Q: The target is a DUF2093 domain-containing protein: MNRFEGSGNREAKIRYLDGDFQIVLPGSHVTCATSGKLIPLDELRYWSVARQEPYADAEASFEGDKRAGILPNQRR

The starting binder is a nanobody, numbered sequentially: QVQLVEYGGGSVQAGGYLRLSCVASGSTFSIDVMGWYRQAPGKERELVASISSGGSTTYADSVKGRFTISRDNAKNTVYLQMNSLKPEDTAVYYCAAHSGPPGSGPYWGQGTQVTVSS

Predicted complex (target, then binder):
Amino acid sequence: MNRFEGSGNREAKIRYLDGDFQIVLPGSHVTCATSGKLIPLDELRYWSVARQEPYADAEASFEGDKRAGILPNQRR
Amino acid sequence: QVQLVEYGGGSVQAGGYLRLSCVASGSTFSIDVMGWYRQAPGKERELVASISSGGSTTYADSVKGRFTISRDNAKNTVYLQMNSLKPEDTAVYYCAAHSGPPGSGPYWGQGTQVTVSS
Repeated sequence: MNRFEGSGNREAKIRYLDGDFQIVLPGSHVTCATSGKLIPLDELRYWSVARQEPYADAEASFEGDKRAGILPNQRR
Repeated sequence: QVQLVEYGGGSVQAGGYLRLSCVASGSTFSIDVMGWYRQAPGKERELVASISSGGSTTYADSVKGRFTISRDNAKNTVYLQMNSLKPEDTAVYYCAAHSGPPGSGPYWGQGTQVTVSS
């Protein structure tokens, strides 16, 4: 009967900024773009502003850069 | 902002060892997570090892028991001790790090070549 905890079970919609984020639609979590893990909003520390993607941890963030082709300057 | 510079690459014979280091500079922020990736010719870049500020480590299965990651937080430096090297370890090794405010980074180094000959 706890229908008023909807935000506790719902995925939030977030606008990611440099150093901060804004809640567009209330929710309890977001989904890591590379691992698929649920990230409680109070634990969210990693994201890409350019891709508007959240990440569960630093390794997921590194993977996000890899998948997006954000590579070190590497010349052949 | 933050700059990462790798050291310690080179050529060694199979069964040999190398120690890589990566120094982060240009920031006074604590380094959150540091890690090493590698990319062999024609292959995808892959995680080799990572270490959190608290010392929690992750290793690729292919290097467990042979490679050891460590860090010196006072120097913003991560190390990779590579023992029992195999030709399959030949790759460019890249340092990666997160530092600064939430949502900032990650940062990548330019890479250092490791060549293991049989």

How does it sit?

A: Its framework and CDRs gather around a target helix bearing Glu59, Phe62 and Asp65, while CDR3 also reaches the target's Arg45, Tyr46 and Trp47. All structures and binding outcomes here are computational estimates, and none has been measured.

Q: The first candidate combines V33L, P102I and G103E. The binder's Val33 touches target Ala58 and Phe62, its Pro102 touches target Arg45 and Trp47, and its Gly103 hydrogen-bonds to that arginine, backbone to backbone. What happens?

A: Predicted binding is weaker. No reliable pose emerges, and no single substitution can be blamed.

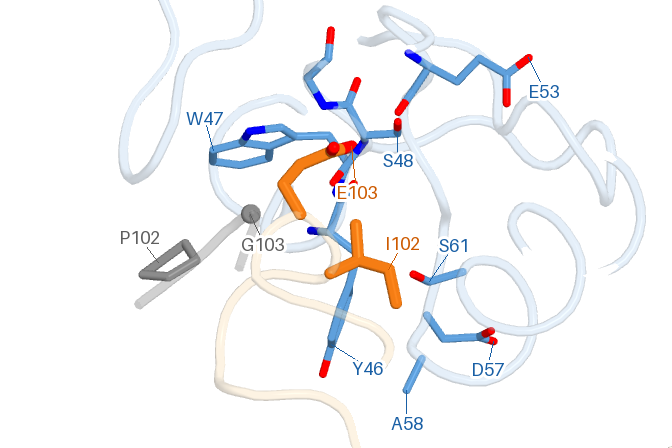
P102I and G103E overlaid on the starting pose near target Tyr46 and Trp47, with old side chains gray, new ones orange and target residues blue. Here and below, any dashes link polar atoms that lie close in one sampled model; the text goes by what most predictions agree on, which may be fewer bonds.

Q: What about V33I, P102T and A96Y, the last replacing an alanine against target Phe62?

A: This too is predicted to bind more weakly, with an uncertain placement. Tyrosine may be too large for the alanine's space.

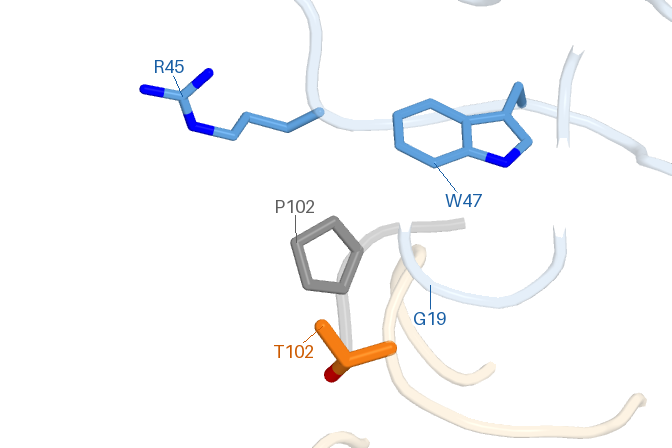
P102T with target Gly19, Arg45 and Trp47.

Q: In CDR2, Ser50 touches and hydrogen-bonds to target Glu59. What does S50L do?

A: Predicted binding is much stronger, making this the current lead. Leucine gives up the hydrogen bond but rests on both Glu59 and the target's Phe62. Covering more of that aromatic ring probably outweighs the lost polar contact.

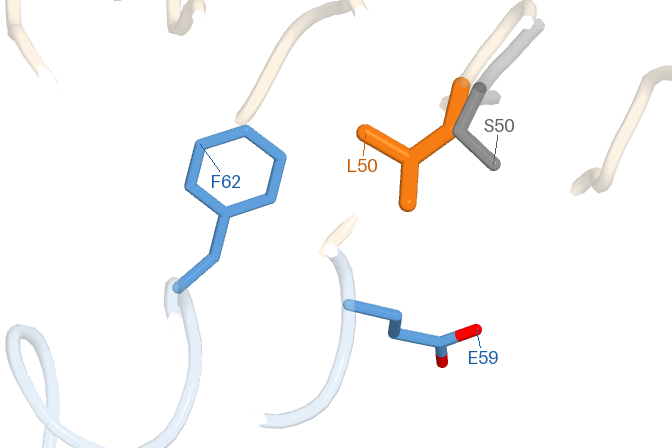
S50L with target Glu59 and Phe62.

Q: Next, L50S comes with T58S and G100L. The binder's Thr58 now only grazes target Glu59, and its Gly100 backbone bonds to target Arg45.

A: Modelled binding weakens. Ser50 regains the Glu59 bond but leaves Phe62, Ser58 has no lasting contact, and Leu100 lies against target Arg45 and Tyr46. Losing Leu50 is a plausible cause, given the previous candidate.

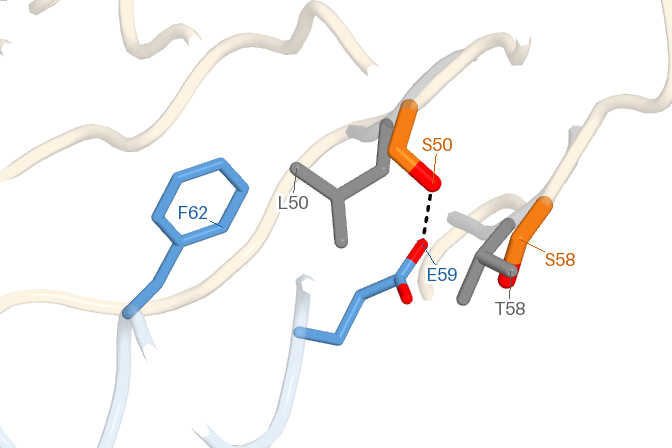
L50S and T58S with target Glu59 and Phe62.

Q: Asp32, in CDR1, hydrogen-bonds to target Tyr46. How does D32T fare?

A: Far weaker binding is predicted, and the pose is unresolved. Threonine, shorter and uncharged, may be unable to replace the carboxylate as the tyrosine's partner.

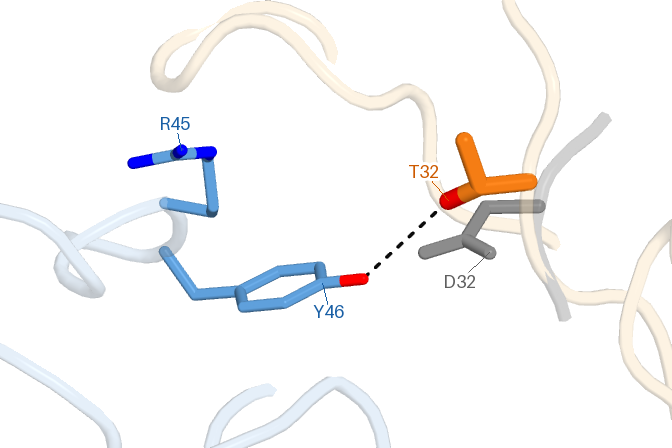
D32T with target Arg45 and Tyr46.

Q: And D32V, at the same contact?

A: Again, computed binding is much weaker, without a dependable pose. Valine's side chain cannot hydrogen-bond, which fits a need for aspartate's polar tip.

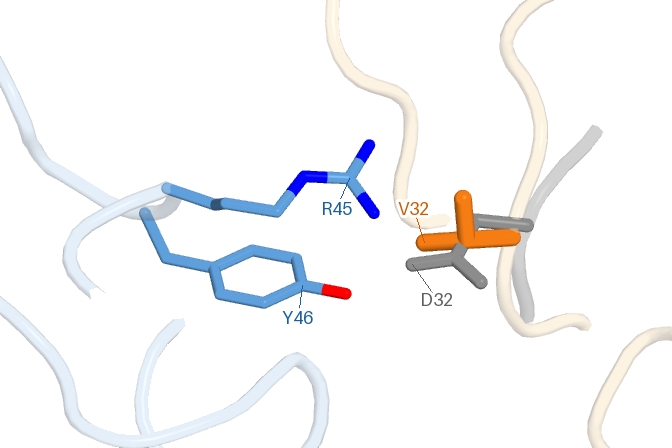
D32V overlaid on the lead's pose beside target Arg45 and Tyr46.

Q: G103I replaces the glycine whose backbone pairs with target Arg45. What follows?

A: Predicted binding becomes much weaker. Isoleucine touches target Arg45 and Tyr46, but the backbone bond disappears, as does the binder's Pro102 contact with target Trp47. The loop may need glycine's flexibility to fit here.

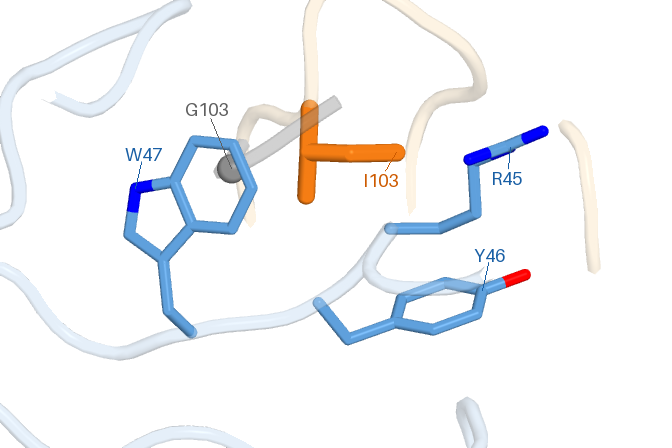
G103I with target Arg45, Tyr46 and Trp47.

Q: Suppose L50I, G100H and G103F come together, changing the leucine on target Glu59 and Phe62 and both glycines bonded to target Arg45?

A: Binding is expected to be far weaker, and no clear pose forms. Losing Gly103 could suffice, so this says little about isoleucine at 50.

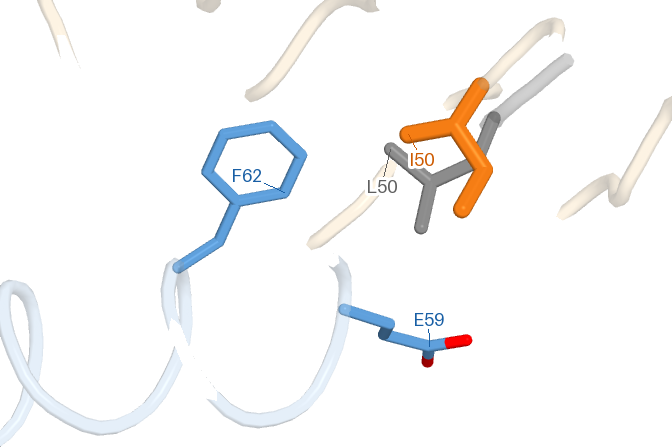
L50I with target Glu59 and Phe62.

Q: What if L50W alone replaces that leucine?

A: The prediction is much weaker binding, with no settled placement. The space beside target Glu59 and Phe62 seems to suit a medium hydrophobic side chain better than a bulky double ring.

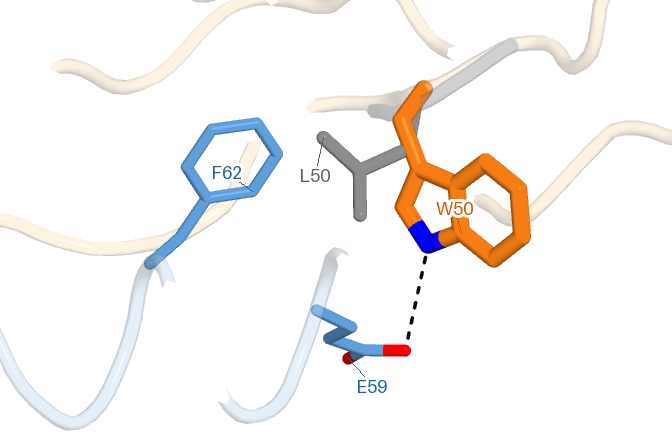
L50W with target Glu59 and Phe62.

Q: In the current lead, Pro102 rests on target Trp47. How about P102F?

A: It is predicted to bind more weakly. Phenylalanine touches target Gly19 and Trp47 and makes backbone bonds with target Gly19 and Arg45, so its contacts don't explain the result. Proline's rigidity may help shape the loop.

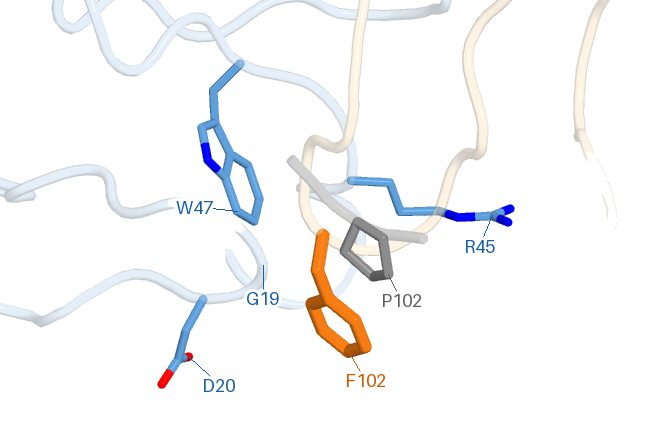
P102F with target Gly19, Asp20, Arg45 and Trp47.

Q: V33L, L50K and T58D alter two binder residues on target Phe62 and the threonine near target Glu59. The result?

A: Much weaker predicted binding, with no trustworthy pose. Lysine brings charge to a hydrophobic contact, and aspartate might repel Glu59, but their effects can't be separated.

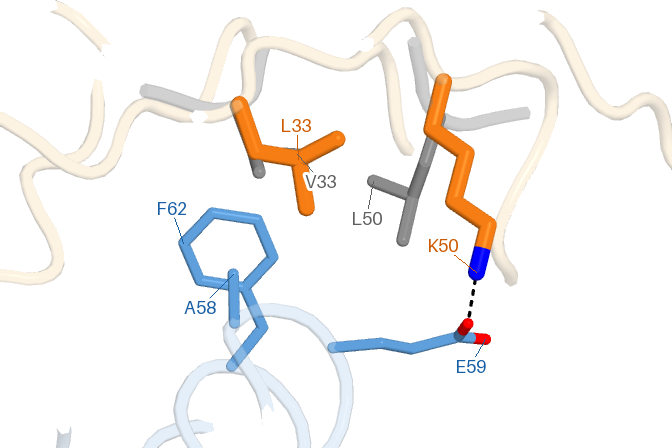
V33L and L50K with target Ala58, Glu59 and Phe62.

Q: D32F and G103H change the partners of target Tyr46 and Arg45, while P106Y replaces a proline against target Phe62 and Asp65. How do they do together?

A: Modelled binding is far weaker and the placement doubtful. Removing either Asp32 or Gly103 is already costly, so the tyrosine's part is unknown.

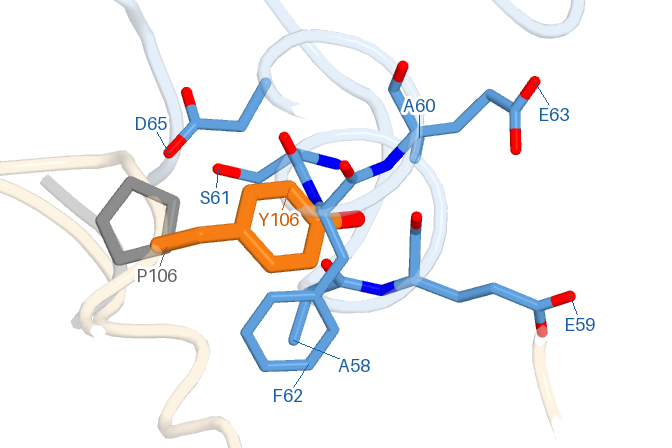
P106Y overlaid on the lead's pose near target Ser61, Phe62 and Asp65.

Q: Take T58W, A97E and G100I. The binder's Thr58 and Ala97 just brush target Glu59 and Phe62 respectively, and its Gly100 bonds to target Arg45.

A: This candidate is computed to bind much more weakly and finds no convincing pose. Added bulk or a buried charge could be responsible.

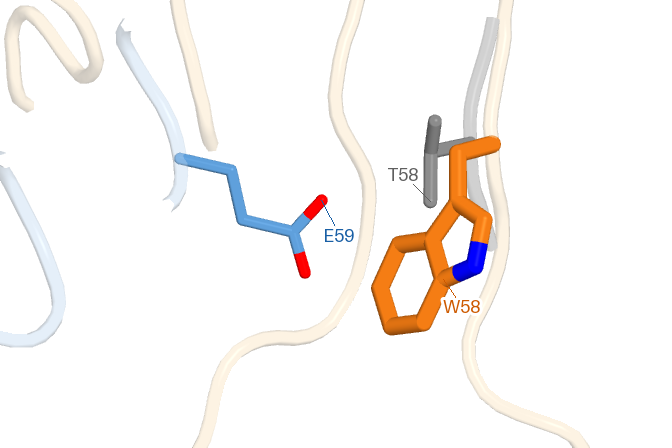
T58W overlaid on the lead's pose beside target Glu59.

Q: P101S, S104T and G105A change CDR3 residues with no lasting target contact. What is the effect?

A: Predicted binding is stronger, and all three enter the current lead. Ser101 only skims target Arg45, Thr104 skims target Trp47, and Ala105 stays clear. These contacts hardly explain the gain, which may come from loop shape.

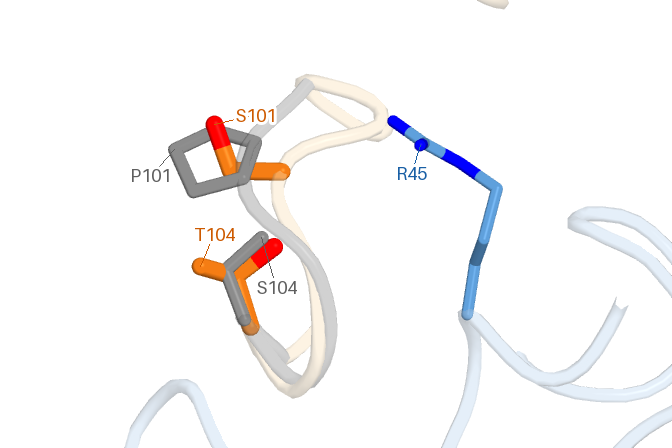
P101S and S104T with target Arg45.

Q: Now come T58K, A96T and H98Q. The binder's Thr58 grazes target Glu59, its Ala96 touches target Phe62, and its His98 lies against target Tyr46, Ala58 and Phe62.

A: Stronger binding is predicted, so the current lead takes all three. Lys58 forms a salt bridge with Glu59, Thr96 stays on Phe62, and Gln98 keeps histidine's packing while hydrogen-bonding to target Ser61. The binder's Tyr37 gains a bond to target Glu63, though its Gly100 loses the one to target Arg45. Better polar pairing probably helps, but no substitution can be credited alone.

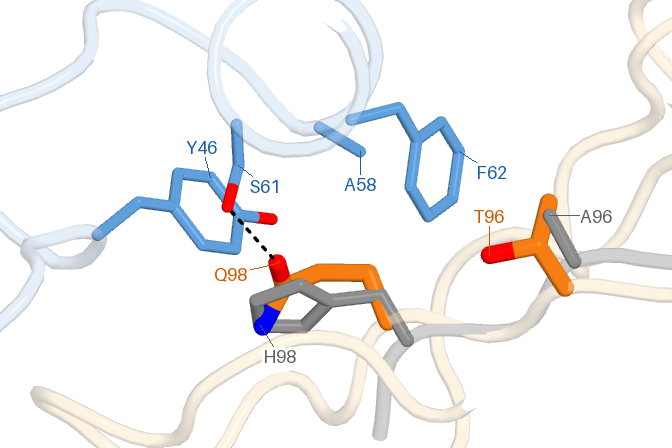
H98Q and A96T with target Tyr46, Ala58, Ser61 and Phe62.

Q: What of D32N, Q98L and G103W, at the residues bonded to target Tyr46, Ser61 and Arg45 respectively?

A: Expected binding is much weaker, with the pose undetermined. All those hydrogen bonds are at risk, so asparagine itself can't be judged.

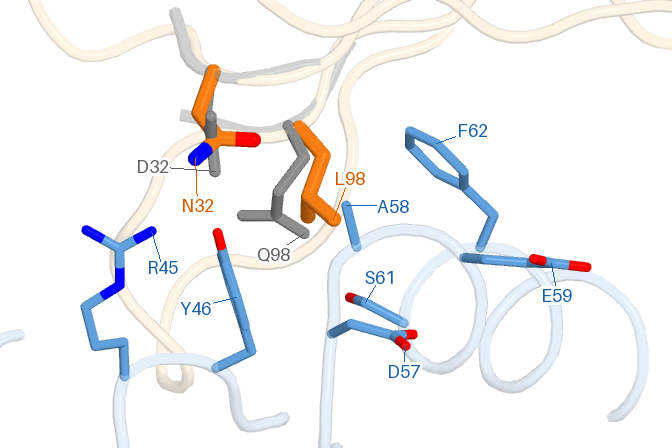
Q98L and D32N overlaid on the lead's pose near target Tyr46 and Ser61.

Q: Thr96 sits against target Phe62. What does T96V do?

A: Predicted binding is essentially unchanged, and the current lead keeps threonine. The similarly shaped valine also touches Phe62, and the binder's Gly100 regains its bond to target Arg45. The hydroxyl appears dispensable.

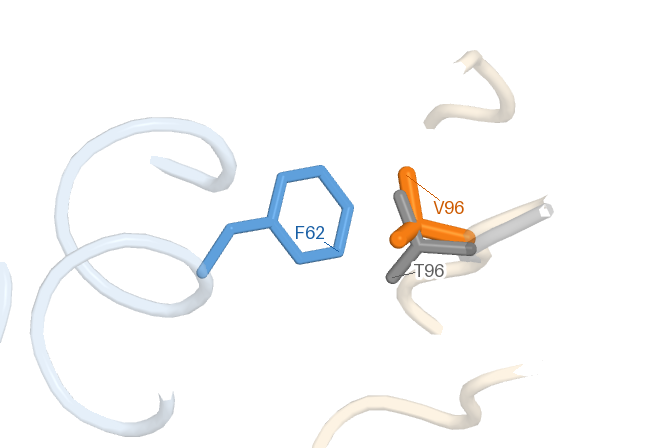
T96V with target Phe62.

Q: Which design is best overall?

A: The one carrying S50L, T58K, A96T, H98Q, P101S, S104T and G105A, with a confidently modelled interface and much stronger predicted binding than the start: QVQLVEYGGGSVQAGGYLRLSCVASGSTFSIDVMGWYRQAPGKERELVALISSGGSTKYADSVKGRFTISRDNAKNTVYLQMNSLKPEDTAVYYCTAQSGSPGTAPYWGQGTQVTVSS

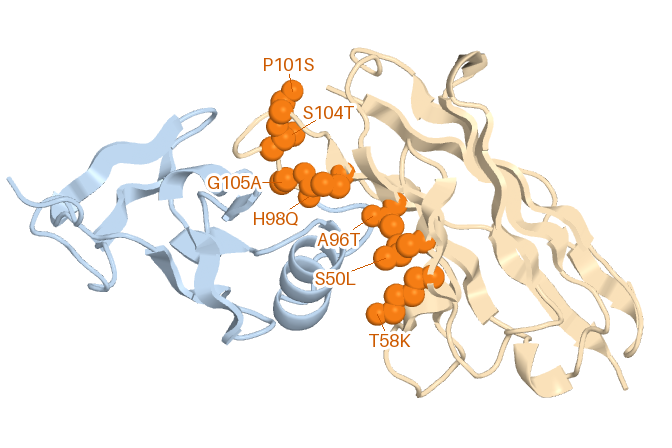
The final complex, target pale blue and binder pale orange, with side chains that differ from the start as orange spheres.

Q: What does this target want from a binder?

A: The predictions favor close packing around target Phe62, supplied by the binder's Val33, Tyr37, Pro106 and Trp108, leucine at 50, and threonine or valine at 96. Around that core, they favor Asp32 for target Tyr46, Gly103 for the backbone of target Arg45, and Pro102 against target Trp47. Lys58 paired with target Glu59 and Gln98 with target Ser61 also look suitable, though their evidence comes from a combined change, as does that for Ser101, Thr104 and Ala105.

They argue against serine or tryptophan at binder position 50, threonine or valine at 32, phenylalanine at 102, and bulk at 103, where extra packing does not appear to make up for a lost backbone bond.